Mutating an antibody Fv against a bacteriocin immunity protein

The target is a bacteriocin immunity protein from Streptococcus: MKVAEKEELYKYLSAAYNLPQEAFSEALREKILEVAGQLDKEENLYILAGHLSRFINAELTALTCRAPKELVQLAHYLQEVQNHYRYASLFPGKVK

The starting Fv, with its heavy chain (HC) and light chain (LC) each numbered sequentially, is: VH: EVQLVESGGGLVQPGRSLRLSCTASGFTITNNWMDWVRQAPGKGLEWVAEIRPKSHNYHTEYAESVKGRFTISRDDSKSIVYLQMNSLRTEDTALYYCTRNDLLKVGTKDVNAIHVWGKGTTVTVSS VL: DIQMTQSPSSVSASVGDRVTITCRASQSVFLNLNWYQQKPGKAPKLLIYKASNLASGVPSRFSGSGSGTDFTLTISSLQPEDFASYFCQQNLIAPLTFGGGTKVEME

Folding the sequences together gives this model.
């Protein structure tokens, strides 16, 4: 699986951000925009993924209807990024 | 009494078409999300399709196994949901349930979930 | 698509037994999981929605727990009317996938 690439993360952020205004909370929309703006400056995408993931998970836990596809895809991608980093942390010297 | 009654099932050869109908009584479907769920003989449940109410622009979704072959539609004035099944395959053989989603309480909020089921109509696709 | 894996596929139990059925999602569904009961020849009946909320008229011996990928349905003291098949279903995103089912049978 491809994780922790700026281009791939930006794709998921853009797809979710382009959902209609009413598709999810304004607070989450602002957080998505904030993370997108930090992509060029942040070398460790795991930090960005962890931070955003808390907001998305809260949103999806509170949903009353079936979730927008793009939001779920972003949430799952962020989880895969975090899982990859945890594996790397547990087995130093096997990953960069 | 709230009821969903499916009809239009039968025995057909592969490649043929059937149209299932789901007639609602005791309520109008105007504001409900409606789904089709099927169950092959002796097997588990498989979600087939959804259609959302007018307030959601009649948006539809399909299981990958039926996409491009099946079309869900609704006529709110008659309280009927349809499933047009084209290019039928033997693996489409099943009991087809029409279902209604209801808003169910979670604390101060509601969640939309499949709640009311019809009795089903049988579709058999065999040479 | 999110695959739902139930275990066990069947369980033999006696009246009064505690029965536990598990459901695992291939990706997180958060709390968006339902449980259905189906008796032979009948349509499914909603038991539990949003992981742990009992549907109207469902006895309190049924309970649901879990979040994310791992969920459990528990029958605290099995009654004769509880011999049936049980299905989990994720309600997060279409396609709304069901688990393969668990048949609870009389021992």
């Amino acid at each position: 699986m491809k994780v922790a690439e700026k281009e791939e993360l930006y794709k998921y952020l853009s797809a979710a951000y382009n959902l209609p205004q009413e598709a999810f909370s304004e607070a989450l929309r602002e957080k998505i925009l904030e993370v997108a703006g930090q992509l060029d400056k942040e070398e460790n995408l795991y930090i960005l993924a962890g931070h955003l993931s808390r907001f998305i998970n809260a949103e999806l836990t509170a949903l009353t209807c079936r979730a927008p596809k793009e939001l779920v895809q972003l949430a799952h991608y962020l989880q895969e990024v975090q899982n990859h980093y945890r594996y790397a942390s547990l087995f130093p010297g096997k990953v960069k | 009494e709230v009821q969903l009654v499916e009809s239009g099932g039968g025995l057909v050869q592969p490649g043929r078409s059937l149209r299932l109908s789901c007639t609602a009584s005791g309520f109008t479907i105007t504001n409900n999300w409606m789904d089709w769920v099927r169950q092959a003989p002796g097997k588990g449940l498989e979600w087939v399709a959804e259609i959302r109410p007018k307030s959601h622009n009649y948006h539809t979704e399909y299981a990958e196994s039926v996409k491009g072959r099946f079309t869900i539609s609704r006529d709110d004035s008659k309280s009927i949901v349809y499933l047009q099944m084209n290019s039928l395959r033997t693996e489409d053989t099943a009991l087809y349930y029409c279902t209604r989603n209801d808003l169910l309480k979670v604390g101060t909020k509601d969640v939309n979930a499949i709640h009311v089921w019809g009795k089903g109509t049988t579709v058999t696709v065999s040479s | 698509d999110i695959q739902m894996t139930q275990s066990p596929s069947s369980v033999s139990a006696s009246v009064g037994d505690r029965v536990t059925i598990t459901c695992r999602a291939s990706q997180s569904v958060f709390l968006n999981l339902n449980w259905y009961q189906q008796k032979p020849g009948k349509a499914p009946k909603l038991l539990i929605y949003k992981a742990s909320n009992l549907a109207s008229g469902v006895p309190s011996r049924f309970s649901g727990s879990g979040s994310g990928t791992d969920f459990t349905l528990t029958i605290s003291s099995l009654q004769p009317e509880d011999f049936a098949s049980y299905f989990c279903q994720q309600n997060l995103i279409a396609p709304l996938t069901f688990g393969g089912g668990t048949k609870v049978e009389m021992e």

All structures and outcomes here are computed rather than measured, so treat them as plausible but untested predictions.

Problem: LC Phe30, in CDR-L1, rests against Asn57 and Leu60 on a target helix. What happens when LC F30L trades its ring for a branched side chain?

Solution: The mutation is predicted to diminish binding sharply, and the starting design remains the running best. No reliable pose emerges. Leucine is still hydrophobic, so this patch may need the breadth of an aromatic ring.

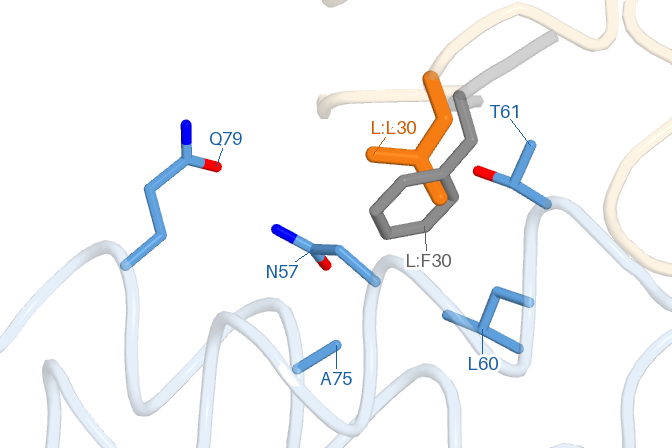
LC F30L near target Asn57 and Leu60, with the old side chain gray, the new one orange and the target's residues blue. These views use one predicted model apiece and draw its polar contacts as dashes; the description keeps to bonds found in a majority of the models.

Problem: LC Leu92, in CDR-L3, touches target Ala67 and Val72, and its backbone hydrogen-bonds to that of Ala67. How does the more flexible side chain of LC L92M fare?

Solution: It ranks about the same and is not kept. Methionine preserves the backbone bond and the Val72 contact but loses the packing against Ala67, while HC Arg52 now meets target Arg66. A hydrophobic side chain of similar volume seems an adequate substitute.

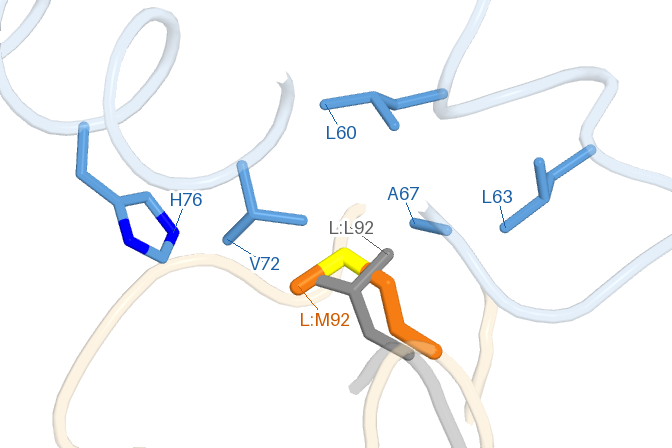
LC L92M with target Leu60, Ala67 and Val72.

Problem: HC Ile114, in CDR-H3, only grazes target Arg66. Does HC I114M make a difference?

Solution: Predicted binding is essentially unchanged, and isoleucine stays. Methionine makes no lasting contact with the target, and LC Lys50 loses its hydrogen bond to the backbone of target Leu63. Neither contact appears decisive.

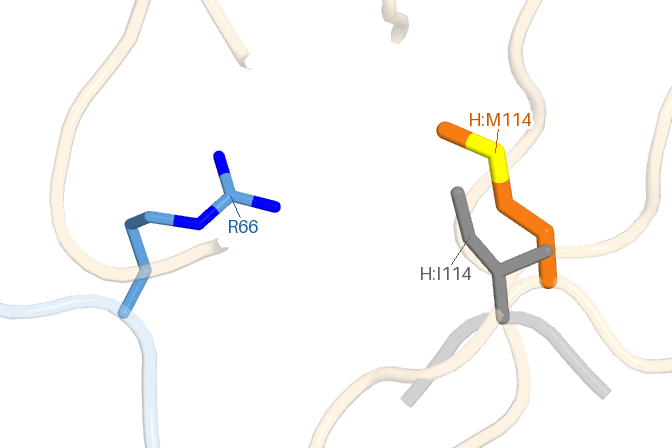
HC I114M with target Arg66.

Problem: Return to LC Leu92, lying against target Ala67 and Val72. What does an aromatic ring do there, in LC L92Y?

Solution: The variant is far less likely to bind, by the model, and is dropped. It yields no dependable pose to inspect. Since methionine is tolerated, the likely difficulty is the bulk and rigidity of tyrosine where the two backbones come close.

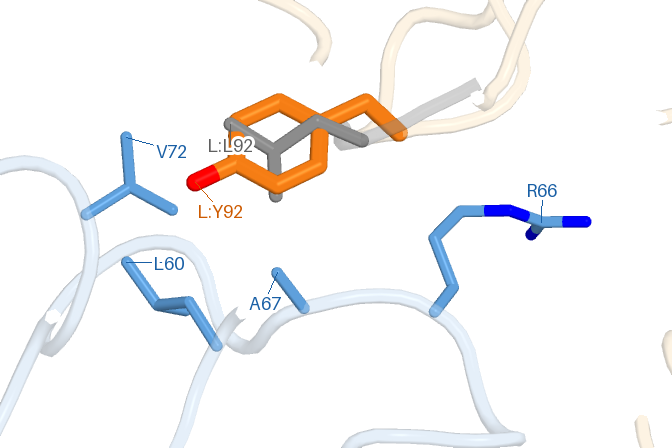
LC L92Y with target Leu60, Arg66, Ala67 and Val72.

Problem: LC F30Y adds a hydroxyl to the ring that lies against target Asn57 and Leu60. What would you expect?

Solution: This mutation is predicted to boost binding, and the variant becomes the running best. Tyrosine keeps both contacts and adds a hydrogen bond to Asn57. A ring with a polar tip plausibly suits a patch where a leucine sits beside an amide. The gain comes even though HC Lys109 leaves target Thr64 and LC Ser28 loses its backbone hydrogen bond to target His76.

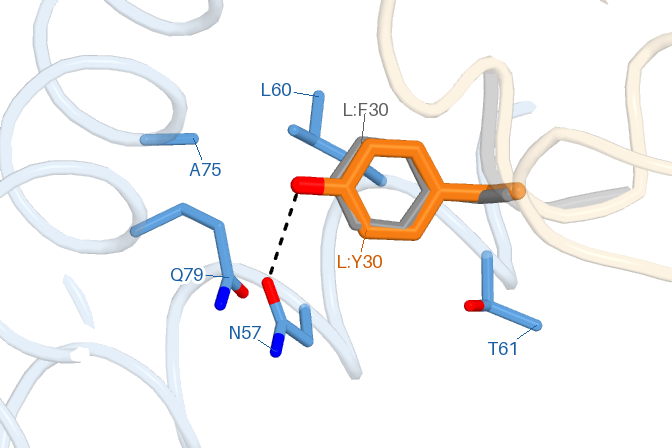
LC F30Y with target Asn57, Leu60 and Thr61.

Problem: HC Trp33, in CDR-H1, covers Cys65 and Arg66 in the target's loop. What follows from the smaller, polar side chain of HC W33N?

Solution: The variant ranks lower than the running best, so tryptophan stays. The model cannot place the complex with confidence. An indole offers a broad face for an arginine to lie against, which a short amide probably cannot replace.

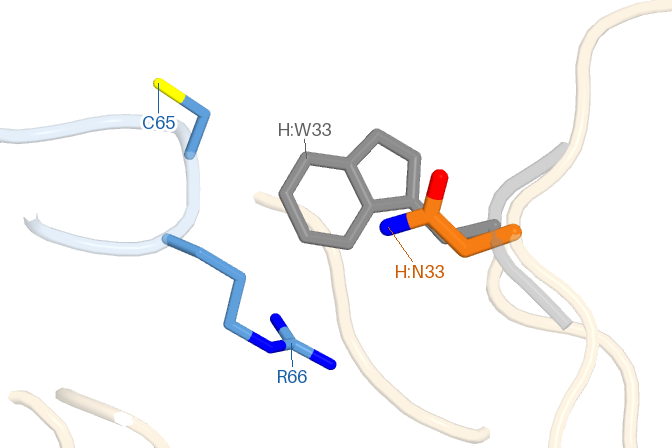
HC W33N with target Cys65 and Arg66.

Problem: HC Asn112, in CDR-H3, pairs backbone to backbone with target Thr64 and touches Cys65. LC Leu92 pairs similarly with target Ala67 and touches both it and Val72. How does HC N112I + LC L92A turn out?

Solution: The pair is computed to be strongly unfavorable and is discarded. No trustworthy pose results. Alanine may leave a gap beside target Val72, or the beta-branched isoleucine may disturb the backbone pairing, but this trial cannot separate the two.

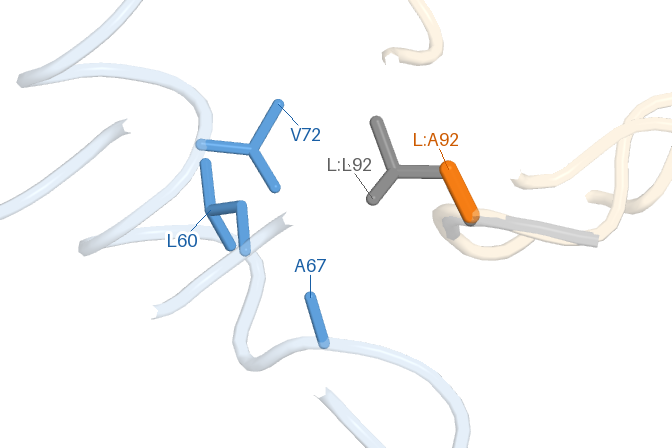
LC L92A, laid onto the earlier design's pose, with target Leu60, Ala67 and Val72.

Problem: Take HC Asn112 again, beside target Thr64 and Cys65, together with LC Ile93 in CDR-L3, which contacts target Lys69 and Val72. What about HC N112L + LC I93V?

Solution: This variant ranks far higher and becomes the running best, with both mutations carried forward. HC Leu112 keeps the backbone bond and the Cys65 contact and also reaches target Arg66. LC Val93 retains both partners, while LC Leu92 loses its packing against target Ala67. Leucine may give the target loop better nonpolar cover, and valine may fit more easily against the helix, but neither can be credited alone.

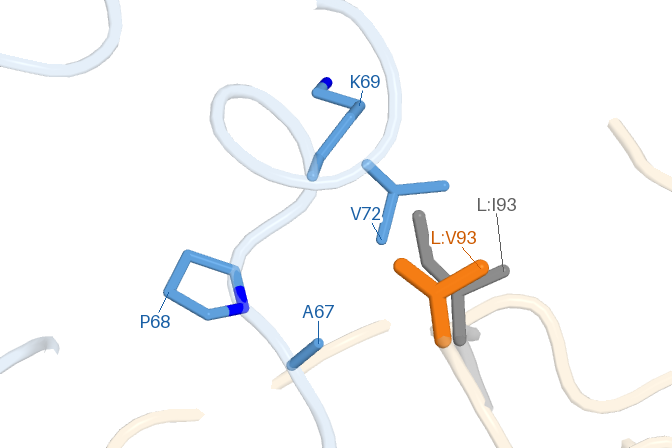
LC I93V with target Pro68, Lys69 and Val72.

Problem: HC Thr28, in CDR-H1, has no persistent contact with the target. Does removing a methyl group through HC T28S matter?

Solution: The mutation is computed to be neutral and is left behind. Serine does not engage the target either, which probably explains the indifference.

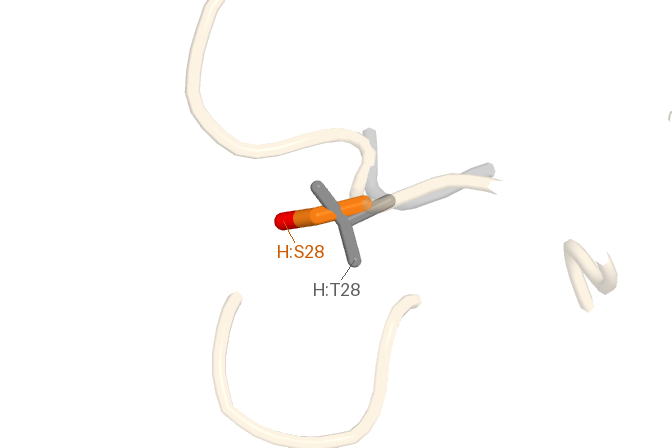
HC T28S, with no target residue close enough to be drawn.

Problem: In the running best, HC Asp35 of CDR-H1 forms a salt bridge with target Arg66. What happens when HC D35E puts the same charge on a longer arm?

Solution: The ranking hardly moves, and aspartate stays. Glutamate keeps the salt bridge, suggesting that either acid can serve. Elsewhere, LC Asn91 gains a hydrogen bond to Arg66, but HC Leu112 loses touch with target Cys65, and HC Lys67 approaches the like charge of target Lys69. These shifts may offset one another.

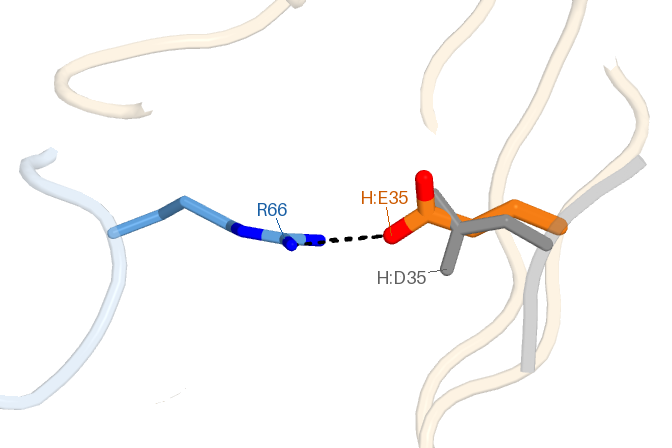
HC D35E with target Arg66.

Problem: LC Asn32, in CDR-L1, hydrogen-bonds to the backbone of target Leu60 and leans against Leu63. What comes of shortening it with LC N32S?

Solution: By the model, the variant is more likely to bind, and it becomes the running best. Yet serine makes no steady contact with the target, so the contacts do not explain the gain. One possibility is that asparagine costs more in crowding or lost hydration than its hydrogen bond repays.

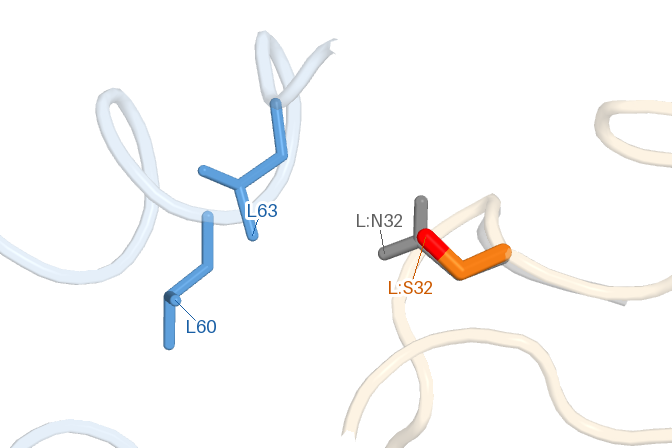
LC N32S with target Leu60 and Leu63.

Problem: HC Ala113 follows Leu112 in CDR-H3 but does not consistently touch the target. What does the added bulk of HC A113V do?

Solution: It leaves predicted binding about where it was and is not adopted. Valine also finds no target partner. The backbone of HC Asp110 gains a hydrogen bond to target Thr64, apparently with little effect.

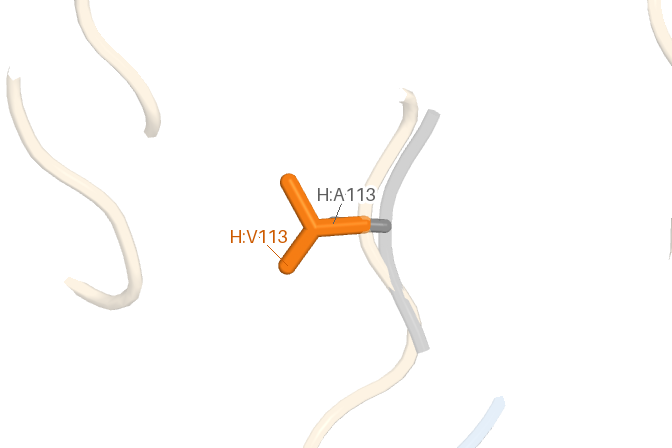
HC A113V, with no target residue near enough to show.

Problem: LC Asn91, in CDR-L3, just brushes target Arg66. How does a smaller polar residue fare, in LC N91S?

Solution: The variant ranks level with the running best, which stands. Serine's contact with Arg66 is just as marginal, and HC Lys109 settles against target Thr64. The amide seems to contribute little.

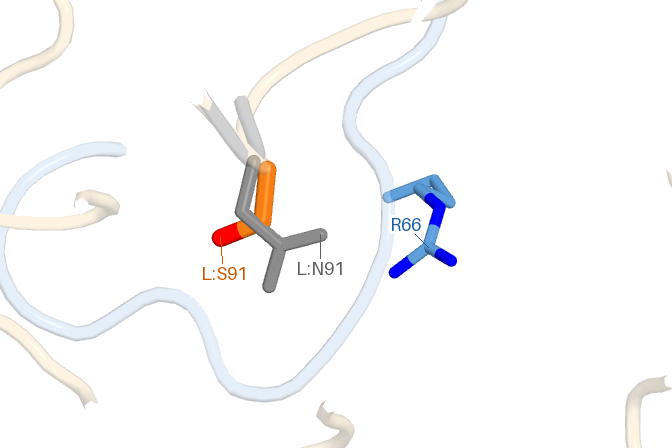
LC N91S with target Arg66.

Problem: LC N91D instead turns that asparagine, at the fringe of target Arg66, into an acid. Does the charge change things?

Solution: This mutation too is computed to be neutral, and asparagine stays. Aspartate only skims Arg66 and forms no salt bridge, while LC Lys50 loses its hydrogen bond to the backbone of target Thr61. An opposite charge presumably needs suitable geometry to pay off.

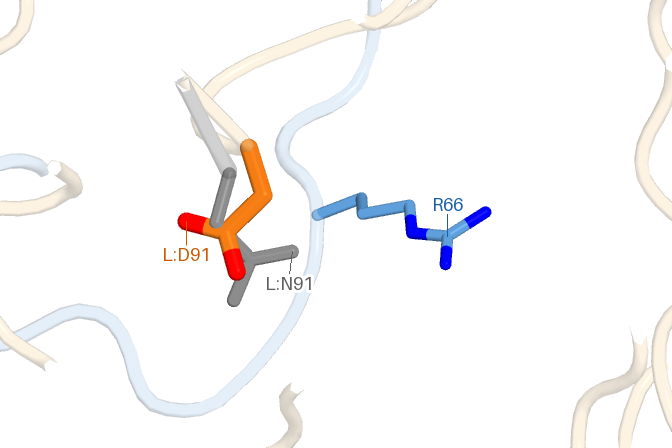
LC N91D with target Arg66.

Problem: LC Gln27, in CDR-L1, lies against target His76, and LC Val93 against target Lys69 and Val72. What is the effect of making both more hydrophobic with LC Q27L + LC V93I?

Solution: The pair is predicted to diminish binding and is set aside. Both positions keep their partners, and the backbone of LC Ser28 even regains its hydrogen bond to His76, so the contacts offer no clear reason. The result fits a preference for valine at LC position 93, but losing the polar glutamine could equally be responsible.

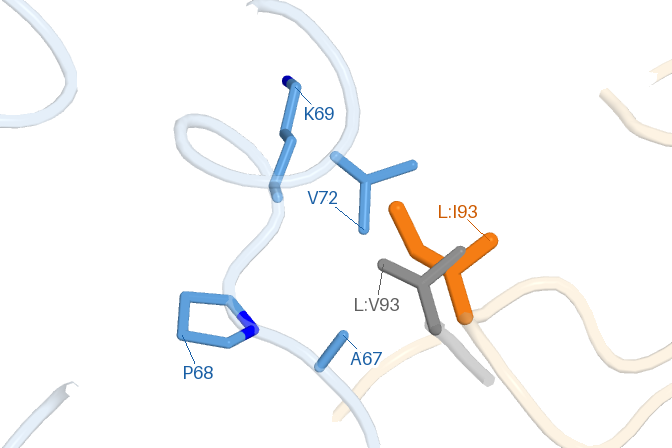
LC V93I with target Pro68, Lys69 and Val72.

Problem: LC V93Y places an aromatic side chain where valine meets target Lys69 and Val72. How does this part of the helix respond?

Solution: The variant ranks far lower, and valine stays. Tyrosine still touches both residues, but HC Asp35 loses its salt bridge to target Arg66, and HC Trp33 and HC Leu112 both lose contact with target Cys65. The large ring probably shifts the target, loosening its loop from the heavy chain.

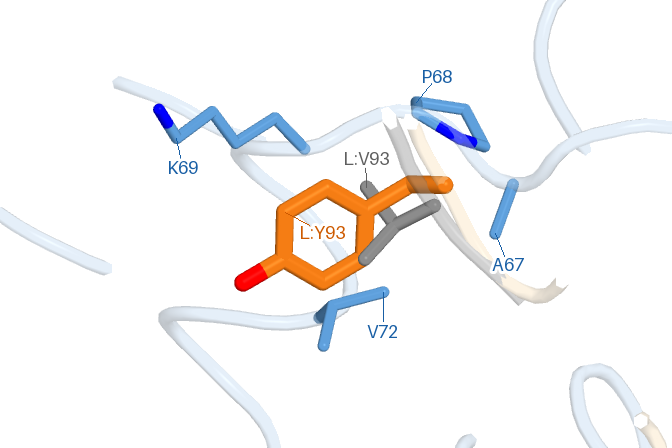
LC V93Y with target Pro68, Lys69 and Val72.

The best design overall carries HC N112L + LC F30Y + LC N32S + LC I93V. It ranks far higher than the start and has a confidently predicted interface. Its sequence is: VH: EVQLVESGGGLVQPGRSLRLSCTASGFTITNNWMDWVRQAPGKGLEWVAEIRPKSHNYHTEYAESVKGRFTISRDDSKSIVYLQMNSLRTEDTALYYCTRNDLLKVGTKDVLAIHVWGKGTTVTVSS VL: DIQMTQSPSSVSASVGDRVTITCRASQSVYLSLNWYQQKPGKAPKLLIYKASNLASGVPSRFSGSGSGTDFTLTISSLQPEDFASYFCQQNLVAPLTFGGGTKVEME

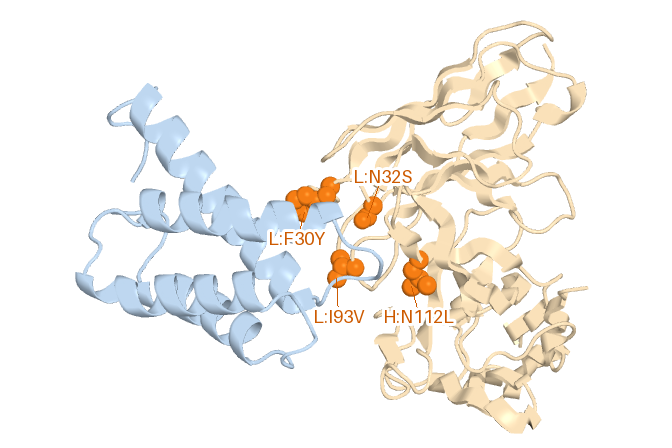
The whole final complex, with the target pale blue, the binder pale orange and the side chains that differ from the start as orange spheres.

What, then, does this target want from a binder? The predictions favor surrounding Arg66 in the target's loop with both charge and nonpolar surface. HC Asp35 and HC Glu50 supply salt bridges, HC Asn101 a hydrogen bond, and HC Trp33 and LC Leu96 the cover. Of these, only HC positions 33 and 35 are varied here: the first prefers tryptophan to asparagine, and the second accepts either acid. On either side of the arginine, HC Leu112 and LC Leu92 pair their backbones with target Thr64 and Ala67. Leucine at HC position 112 is favored in company with LC Val93, and LC position 92 takes a medium hydrophobic residue, leucine or methionine.

Along the target's helices, the predictions favor tyrosine at LC position 30 for its ring and its hydrogen bond to target Asn57, a small serine at LC position 32, and a compact valine at LC position 93. They argue against replacing the rings at LC position 30 and HC position 33 with smaller side chains, and against tyrosine at LC positions 92 and 93. The mutations tried at positions that already have little or no contact with the target leave predicted binding much the same.